User: The target is D,D-heptose 1,7-bisphosphate phosphatase: MDRVIFLDRDGTINEEVEYLHRPEDLRFLPGVGDAIRRLRENGFAVVVVTNQAGVARGYYKEEDVILLHEYMNERLKEQGAFIDHFFYCPHHPVHGIGKYKTSCHCRKPETGMFLMAEQYYQVDKTHSYMVGDKLLDVEAGHNYGIKSVLVGTGYGAETAAEMTEEEQKKAFEHYSPDLLSAAEWIIGEQSSSL

The starting binder is a nanobody: EVQLVESGGGLVQAGGSLRLSCAASGFTFRKSEMGWYRQAPGKQRVVVASITSLGRTFYANSVKGRFTISRDNAKNTVYLQMNSLKPEDTAVYYCARDDDGTGRYFASWGQGTQVTVSS

Backbone model:
């Protein structure tokens, strides 16, 4: 079956600048290109699952998200990396406007974006991972039935520091300071002879 | 417990100015997106302005260029400077906590402050 890495976008791949939708505001976090390239070289498909509540709030359009994702992939290809698919949720049940104000299945920690990936992959849940910088990301991974990694970029370091060791053990399988370290851990888990 | 207390409303003539304040407590203010909403008589509550934890601002088209949202994280306070007021700005103005960075909170509201703009 397929081994898939599900990535949050903001705070994991790019710097958290809140409501990122313009290419000129995109800043990749250090080591992200290497991380994605290494994951792909080790046989993982790499996909993004991102909540884009700015669409729901009317701050930008779905077209802006799509164009930004195309721009991101062009920049990643220059580094030898590539995201196979981008999935986003444009809804919010409280802050949404018009058709975007709804309780949908796709907004993390719901699993709808993970299920959209199943149209392209037979996901091996034992060897697939969710990686993100927020508790809702790691919760979404667990709701889908995969291991989760919290990264210390974006909001992750502060989030982890506010948790007890017992809370961390329940919330995610590993903490890494950044996506590159998370990728190295995931790859190492495959070669473990435990 | 989350508490949001609005102040600074009142009666003002068209063309005038008001500054609204919202004192916040019971949550980590610096991590929260804050907003101002308004509800005119017989109308639905609508967003006026919002400000993120990093200080990015967004405005409804009807107030752009006239209103300025700001925050003071040291005082746990969000402000709305309203200039060039029009009778159409007459409404109850509500302070809201929109998001605390976790992505699972819904808006929490204050009790509102009345702004009345006379022609």
């Amino acid at each position: 079956m397929d081994r898939v890495i599900f990535l949050d976008r903001d705070g994991t791949i790019n710097e958290e600048v809140e409501y990122l939708h313009r290419p000129e505001d995109l800043r990749f976090l250090p080591g992200v290109g290497d991380a994605i390239r290494r994951l792909r070289e080790n046989g993982f498909a790499v996909v993004v699952v991102t909540n884009q509540a700015g669409v729901a709030r009317g701050y930008y359009k779905e077209e802006d998200v799509i164009l930004l994702h195309e721009y991101m992939n062009e920049r990643l290809k220059e580094q030898g990396a590539f995201i196979d698919h981008f999935f986003y949720c444009p809804h919010h049940p409280v802050h949404g406007i018009g058709k975007y104000k709804t309780s949908c299945h796709c907004r993390k920690p719901e699993t709808g974006m993970f299920l959209m990936a199943e149209q392209y992959y037979q996901v091996d849940k034992t060897h697939s991972y969710m990686v993100g910088d927020k508790l809702l990301d790691v919760e979404a991974g667990h709701n889908y039935g995969i291991k989760s990694v919290l990264v210390g970029t974006g909001y992750g370091a502060e989030t982890a520091a506010e948790m007890t060791e017992e809370e961390q053990k329940k919330a995610f399988e590993h903490y890494s300071p950044d996506l590159l370290s998370a990728a190295e851990w995931i790859i190492g888990e495959q070669s473990s002879s435990l | 417990e989350v508490q949001l207390v609005e102040s600074g409303g009142g009666l003002v003539q068209a063309g005038g100015s008001l500054r609204l304040s919202c004192a916040a407590s019971g949550f980590t203010f610096r991590k929260s997106e804050m907003g101002w909403y308004r509800q005119a008589p017989g109308k639905q509550r609508v967003v006026v302005a919002s400000i993120t934890s990093l200080g990015r601002t967004f405005y409804a088209n009807s107030v752009k260029g006239r209103f300025t949202i700001s925050r003071d994280n040291a005082k746990n306070t969000v402000y709305l400077q309203m200039n060039s007021l029009k009778p159409e700005d007459t409404a109850v103005y509500y302070c809201a906590r929109d998001d605390d960075g976790t992505g699972r909170y819904f808006a929490s509201w204050g009790q509102g402050t009345q702004v009345t703009v006379s022609s």

Numbering each chain sequentially, where is the site?

Advisor: It is mostly loops, including the target's Glu18, Tyr19, Tyr59, His92 to His95 and Arg107, with Arg57, Glu158 and Glu162 on helices. None of these binders has been made or assayed, so all structures and binding effects are predictions.

User: The first round changes the binder's threonine 102 to leucine and glycine 103 to phenylalanine. What happens?

Advisor: Predicted affinity falls. In CDR3, Thr102 grazes target Leu136, and the Gly103 backbone hydrogen-bonds to target Arg107. The bulkier pair may not fit, but the variant cannot be placed reliably. The starting design remains the parent, the best so far.

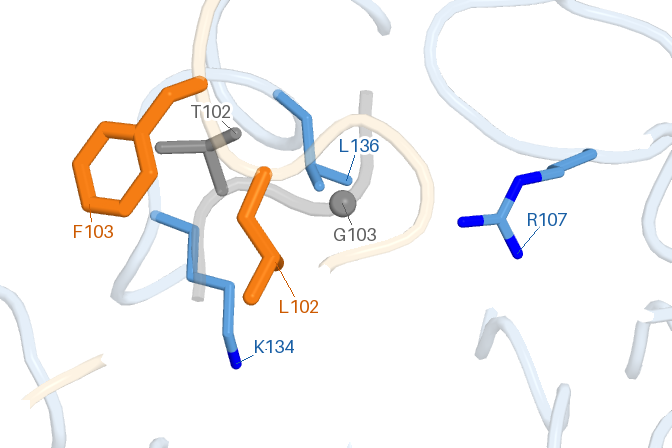
Glycine 103 to phenylalanine and threonine 102 to leucine, overlaid on the parent's pose, with old side chains gray, new ones orange and target Arg107, Lys134 and Leu136 blue. Only one of the repeated predictions is pictured each time, with dashes for its possible hydrogen bonds; only those that persist from model to model count as bonds in the text.

User: What about glutamate 33 to methionine, leucine 54 to lysine and alanine 107 to threonine?

Advisor: The set is expected to hurt and is dropped. Binder Glu33 forms a salt bridge with target Arg57 and hydrogen bonds with Tyr19 and Tyr59; Leu54 rests against target Glu18, and Ala107 skims target Val94. With no dependable new pose, the cause stays open.

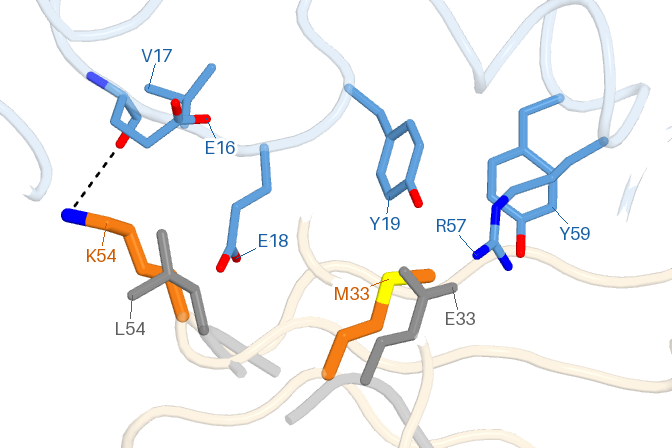
Glutamate 33 to methionine and leucine 54 to lysine, with target Glu18, Tyr19 and Arg57.

User: And lysine 31 to serine, serine 53 to isoleucine and leucine 54 to serine?

Advisor: This scores below the parent, which stays. Binder Lys31 pairs with target Glu158 and Glu162, while Ser53 and Leu54 hold target Glu18. Losing a charge and a well-placed hydroxyl could matter, though the new arrangement is uncertain.

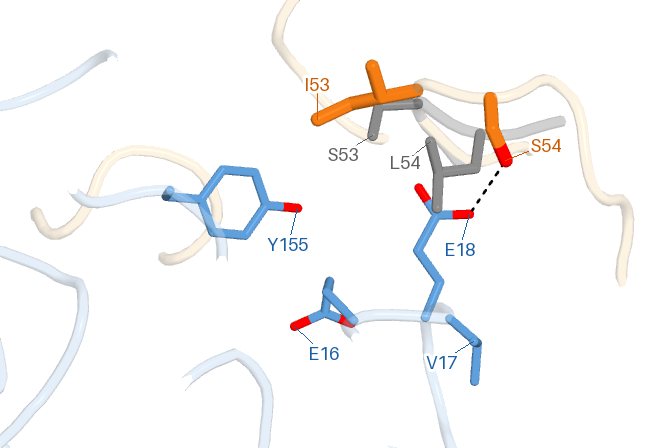
Leucine 54 to serine and serine 53 to isoleucine, near target Glu18.

User: Tyrosine 105 to aspartate, alone?

Advisor: Predicted affinity is essentially unchanged, so the parent stays. Tyr105 brushes target His92 and His95, whereas aspartate hydrogen-bonds to His92, touches Pro93 and pairs with Arg107. The cost of stripping water from a charge may offset those gains.

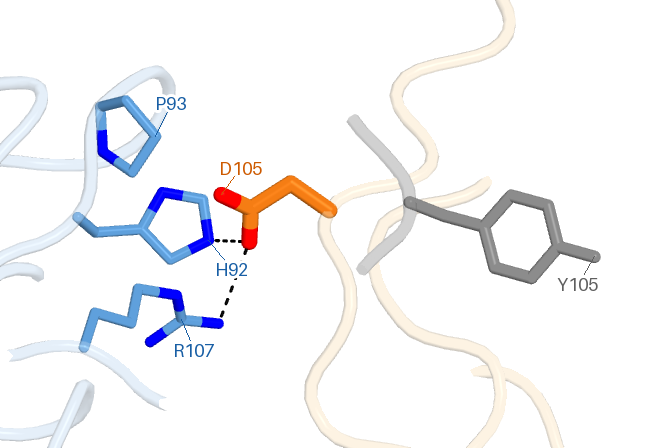
Tyrosine 105 to aspartate, with target His92, Pro93 and Arg107.

User: Lysine 31 to serine, phenylalanine 58 to leucine and threonine 102 to isoleucine?

Advisor: The combination is computed to be strongly unfavorable and is discarded. It removes Lys31's charge and the Phe58 ring lying against target Tyr19 and Tyr59; Thr102 makes little contact. Lost aromatic packing is plausible, but no trustworthy pose confirms it.

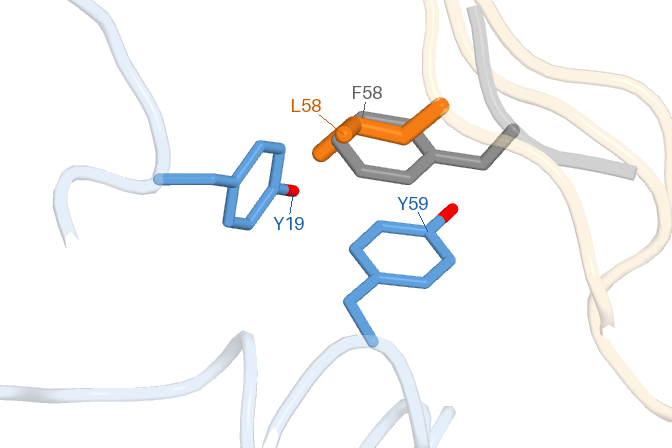
Phenylalanine 58 to leucine, beside target Tyr19 and Tyr59.

User: How about glycine 103 to glutamate with alanine 107 to serine?

Advisor: Predicted affinity rises, making this the parent. Glu103 keeps the backbone bond to target Arg107, and adds a hydrogen bond to Asn51, packing against Leu136 and a salt bridge with Lys134. Binder Ser107 makes no lasting contact, so glutamate seems the likelier contributor, though neither mutation is isolated.

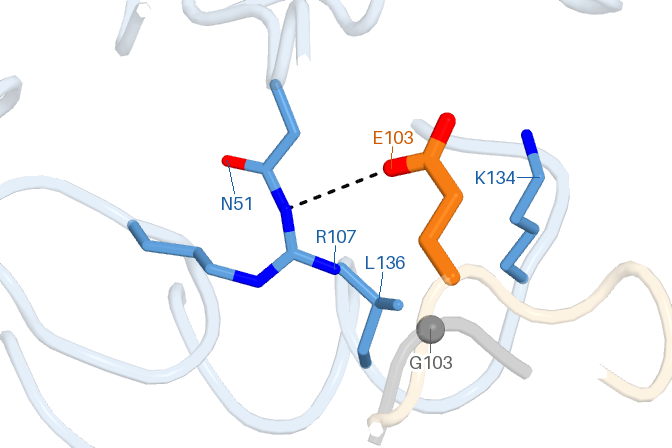
Glycine 103 to glutamate, with target Asn51, Arg107, Lys134 and Leu136.

User: Phenylalanine 58 to tryptophan and glycine 101 to valine?

Advisor: They are predicted to impair binding severely and are not kept. Tryptophan may be too large for Phe58's place against the target tyrosines, or valine may strain the loop where Gly101 skims target Lys134 and Tyr155. No reliable pose settles it.

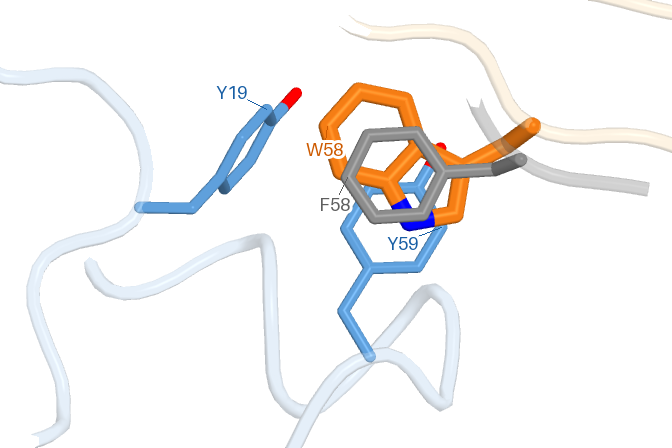
Phenylalanine 58 to tryptophan, beside target Tyr19 and Tyr59.

User: Glutamate 33 to alanine, arginine 56 to glycine and glycine 101 to arginine?

Advisor: This round scores far below the parent, which stands. Alanine cannot reproduce Glu33's salt bridge to target Arg57, nor glycine Arg56's reach to the backbone of target Glu18. Those losses may explain it, but the variant's placement, including Arg101, is unresolved.

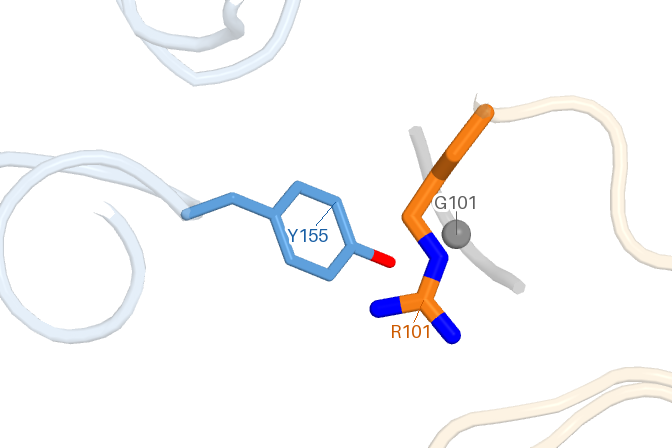
Glycine 101 to arginine, overlaid on the parent's pose near target Tyr155.

User: Arginine 30 to tryptophan, glycine 101 to arginine and threonine 102 to aspartate?

Advisor: They score level with the parent and are not adopted. Arg30's salt bridge to target Glu158 disappears, as do several contacts of binder Glu103, and neither Trp30 nor Asp102 engages steadily. Perhaps in compensation, Arg101 leans on target Tyr155 and binder Asp100 bonds to target His92 and Arg107.

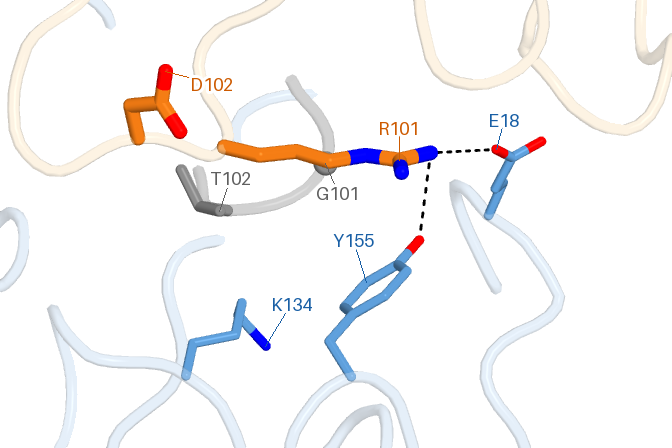
Glycine 101 to arginine and threonine 102 to aspartate, with target Glu18, Lys134 and Tyr155.

User: Glutamate 33 to methionine, glycine 101 to leucine and arginine 104 to tyrosine?

Advisor: These are expected to help, and all carry forward. Met33 trades polar bonds for packing against target Tyr19, Arg57 and Tyr59, and Leu101 reaches target Glu18 and Tyr19. Tyr104 replaces a salt bridge to target Glu139 with a hydrogen bond and lies against Pro109 and Leu136.

Binder Tyr37 and Glu103 lose hydrogen bonds, but Asp100 now pairs with target Arg57. That handover may explain why Met33 is accommodated here, although the earlier set containing it scores lower. No single mutation can take the credit.

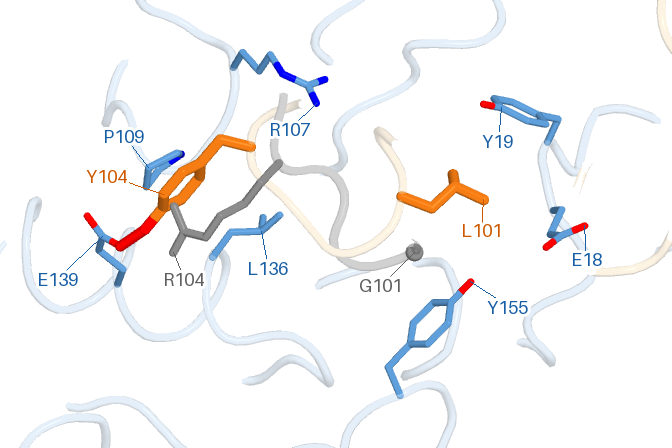
Arginine 104 to tyrosine and glycine 101 to leucine, with target Glu18, Tyr19, Pro109 and Glu139.

User: Arginine 56 to tyrosine, by itself?

Advisor: Predicted affinity falls sharply, so Arg56 stays. It hydrogen-bonds to the backbone of target Val17 and Glu18, which tyrosine hardly reaches. A long, flexible hydrogen-bond donor probably suits this backbone better than a rigid ring.

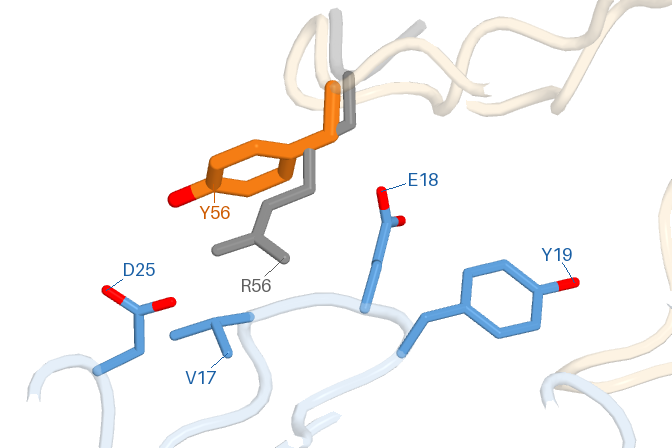
Arginine 56 to tyrosine, near target Val17 and Glu18.

User: What does tyrosine 105 to aspartate do on this parent?

Advisor: Here it is computed to be favorable and is kept. Tyr105 sits against target His92, Pro93 and Val94, while Asp105 has no stable contact, so its own contacts don't explain the gain. Binder Asp100 newly meets target Ala53, and Thr102 meets target Pro93, suggesting that CDR3 resettles. The earlier neutral result implies that the effect depends on the surrounding sequence.

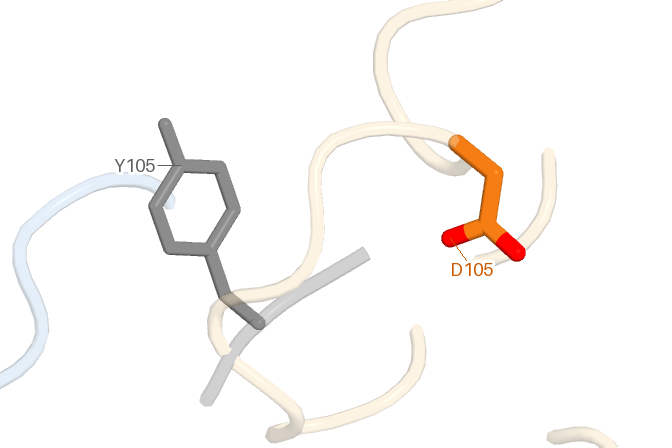
Tyrosine 105 to aspartate, with the earlier binder overlaid on the variant's pose and no target residue near enough to draw.

User: Arginine 30 to glutamine, phenylalanine 58 to tyrosine and aspartate 99 to serine?

Advisor: They are expected to hurt badly and are dropped. Tyr58 retains the aromatic packing and Ser99 the backbone bond to target His95. However, salt bridges from binder positions 30 and 31 to target Glu158 and Glu162, respectively, vanish, and binder Arg56 approaches target Arg22. Poorer charge matching may be responsible.

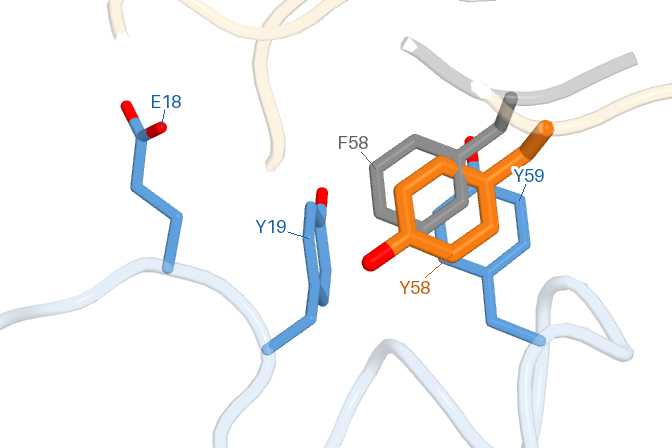
Phenylalanine 58 to tyrosine, with target Glu18, Tyr19 and Tyr59.

User: Methionine 33 to aspartate, tyrosine 104 to glutamate and phenylalanine 106 to tyrosine?

Advisor: Predicted affinity falls steeply, leaving the parent in place. Tyr104 has no persistent contact by now, but Met33 covers target Tyr19, Arg57 and Tyr59, and Phe106 lies against target Val94 and His95. Added polarity may spoil that packing, though no credible pose emerges.

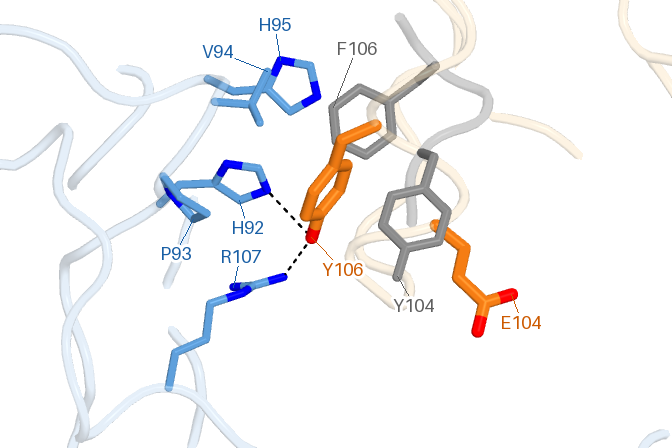
Phenylalanine 106 to tyrosine and tyrosine 104 to glutamate, near target Val94, His95 and Arg107.

User: Lysine 31 to tyrosine and serine 50 to glutamine?

Advisor: The pair scores far below the parent and is set aside. Gln50 turns a glancing contact with target Tyr59 into a hydrogen bond, and Tyr31 bonds to target Glu158. These apparently cannot replace Lys31's salt bridges to Glu158 and Glu162. Binder Thr102 also leaves target Pro93.

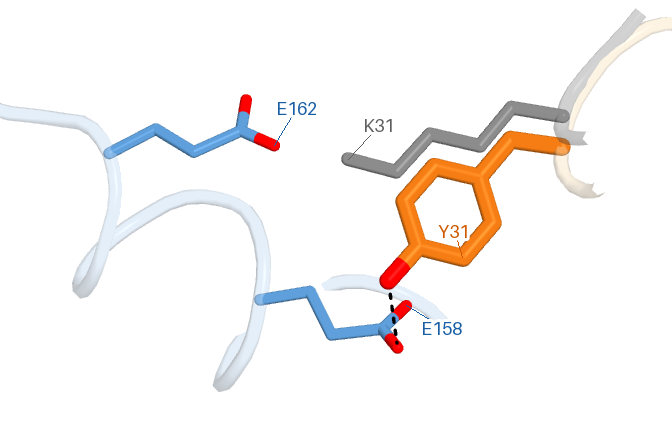
Lysine 31 to tyrosine, with target Glu158 and Glu162.

User: Methionine 33 to isoleucine and phenylalanine 58 to arginine?

Advisor: This is computed to be highly unfavorable, and the parent holds. Both original side chains press against target Tyr19 and Tyr59. Branching at one and charge at the other may disrupt that cluster, but the new geometry is undetermined.

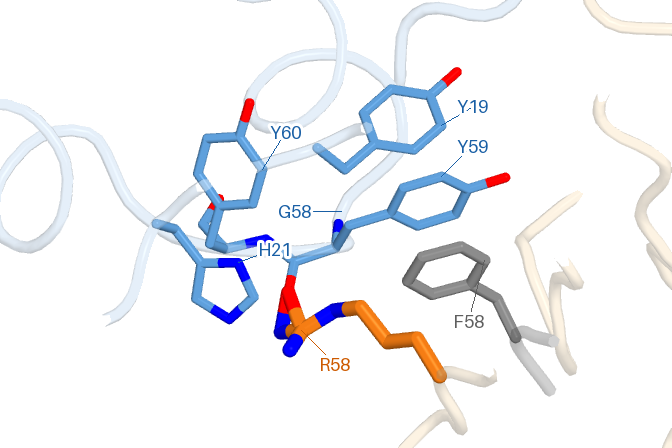
Phenylalanine 58 to arginine, near target Tyr19, His21 and Tyr59.

User: Leucine 54 to tyrosine, arginine 56 to lysine and aspartate 98 to glycine?

Advisor: Together they are predicted to impair binding greatly and are rejected. Binder Leu54 and Arg56 grip target Glu18, while Asp98 pairs with target Arg57. Lysine has fewer hydrogen-bond donors and glycine no charge, both possible causes in the absence of a firm pose.

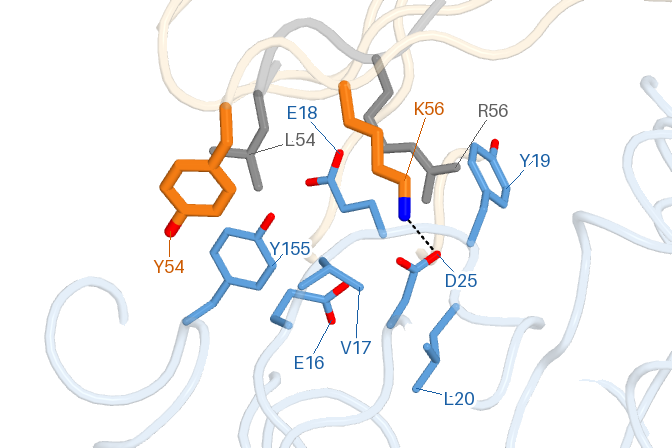
Arginine 56 to lysine and leucine 54 to tyrosine, near target Val17, Glu18 and Tyr19.

User: Which design comes out best overall?

Advisor: The current parent, carrying Met33, Leu101, Glu103, Tyr104, Asp105 and Ser107, scores far above the start, with moderate confidence in its predicted interface.

Its sequence is: EVQLVESGGGLVQAGGSLRLSCAASGFTFRKSMMGWYRQAPGKQRVVVASITSLGRTFYANSVKGRFTISRDNAKNTVYLQMNSLKPEDTAVYYCARDDDLTEYDFSSWGQGTQVTVSS

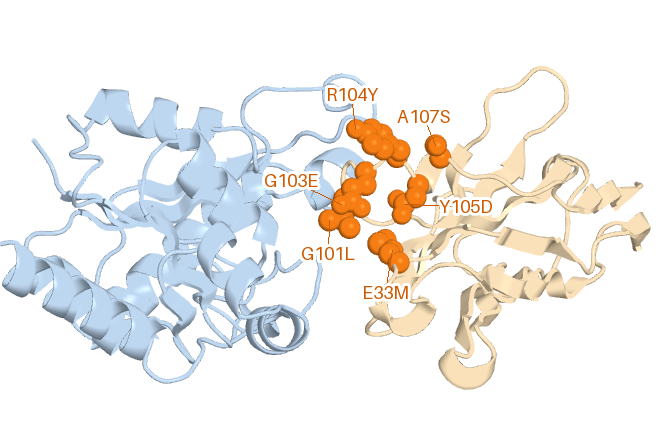
The whole final complex, with the target pale blue, the binder pale orange and side chains differing from the start as orange spheres.

User: What does this target want from a binder?

Advisor: The predictions favor positive side chains at binder positions 30 and 31, facing target Glu158 and Glu162. Around target Glu18, they favor the small hydroxyls of Thr52 and Ser53, packing from Leu54, and especially Arg56, the one supported by a single mutation. Target Tyr19 and Tyr59 suit Phe58 and a flexible, nonpolar Met33, with the binder's acidic Asp98 and Asp100 meeting target Arg57. Binder Phe106 covers target Val94 and His95, and in this CDR3 aspartate is preferred to tyrosine at 105.

The predictions argue against tyrosine at 56, and against sets that neutralize Lys31 or replace Phe58, though those positions never change alone. They favor preserving these charge pairs and the aromatic packing while varying CDR3, where extra contacts alone do not guarantee higher predicted affinity.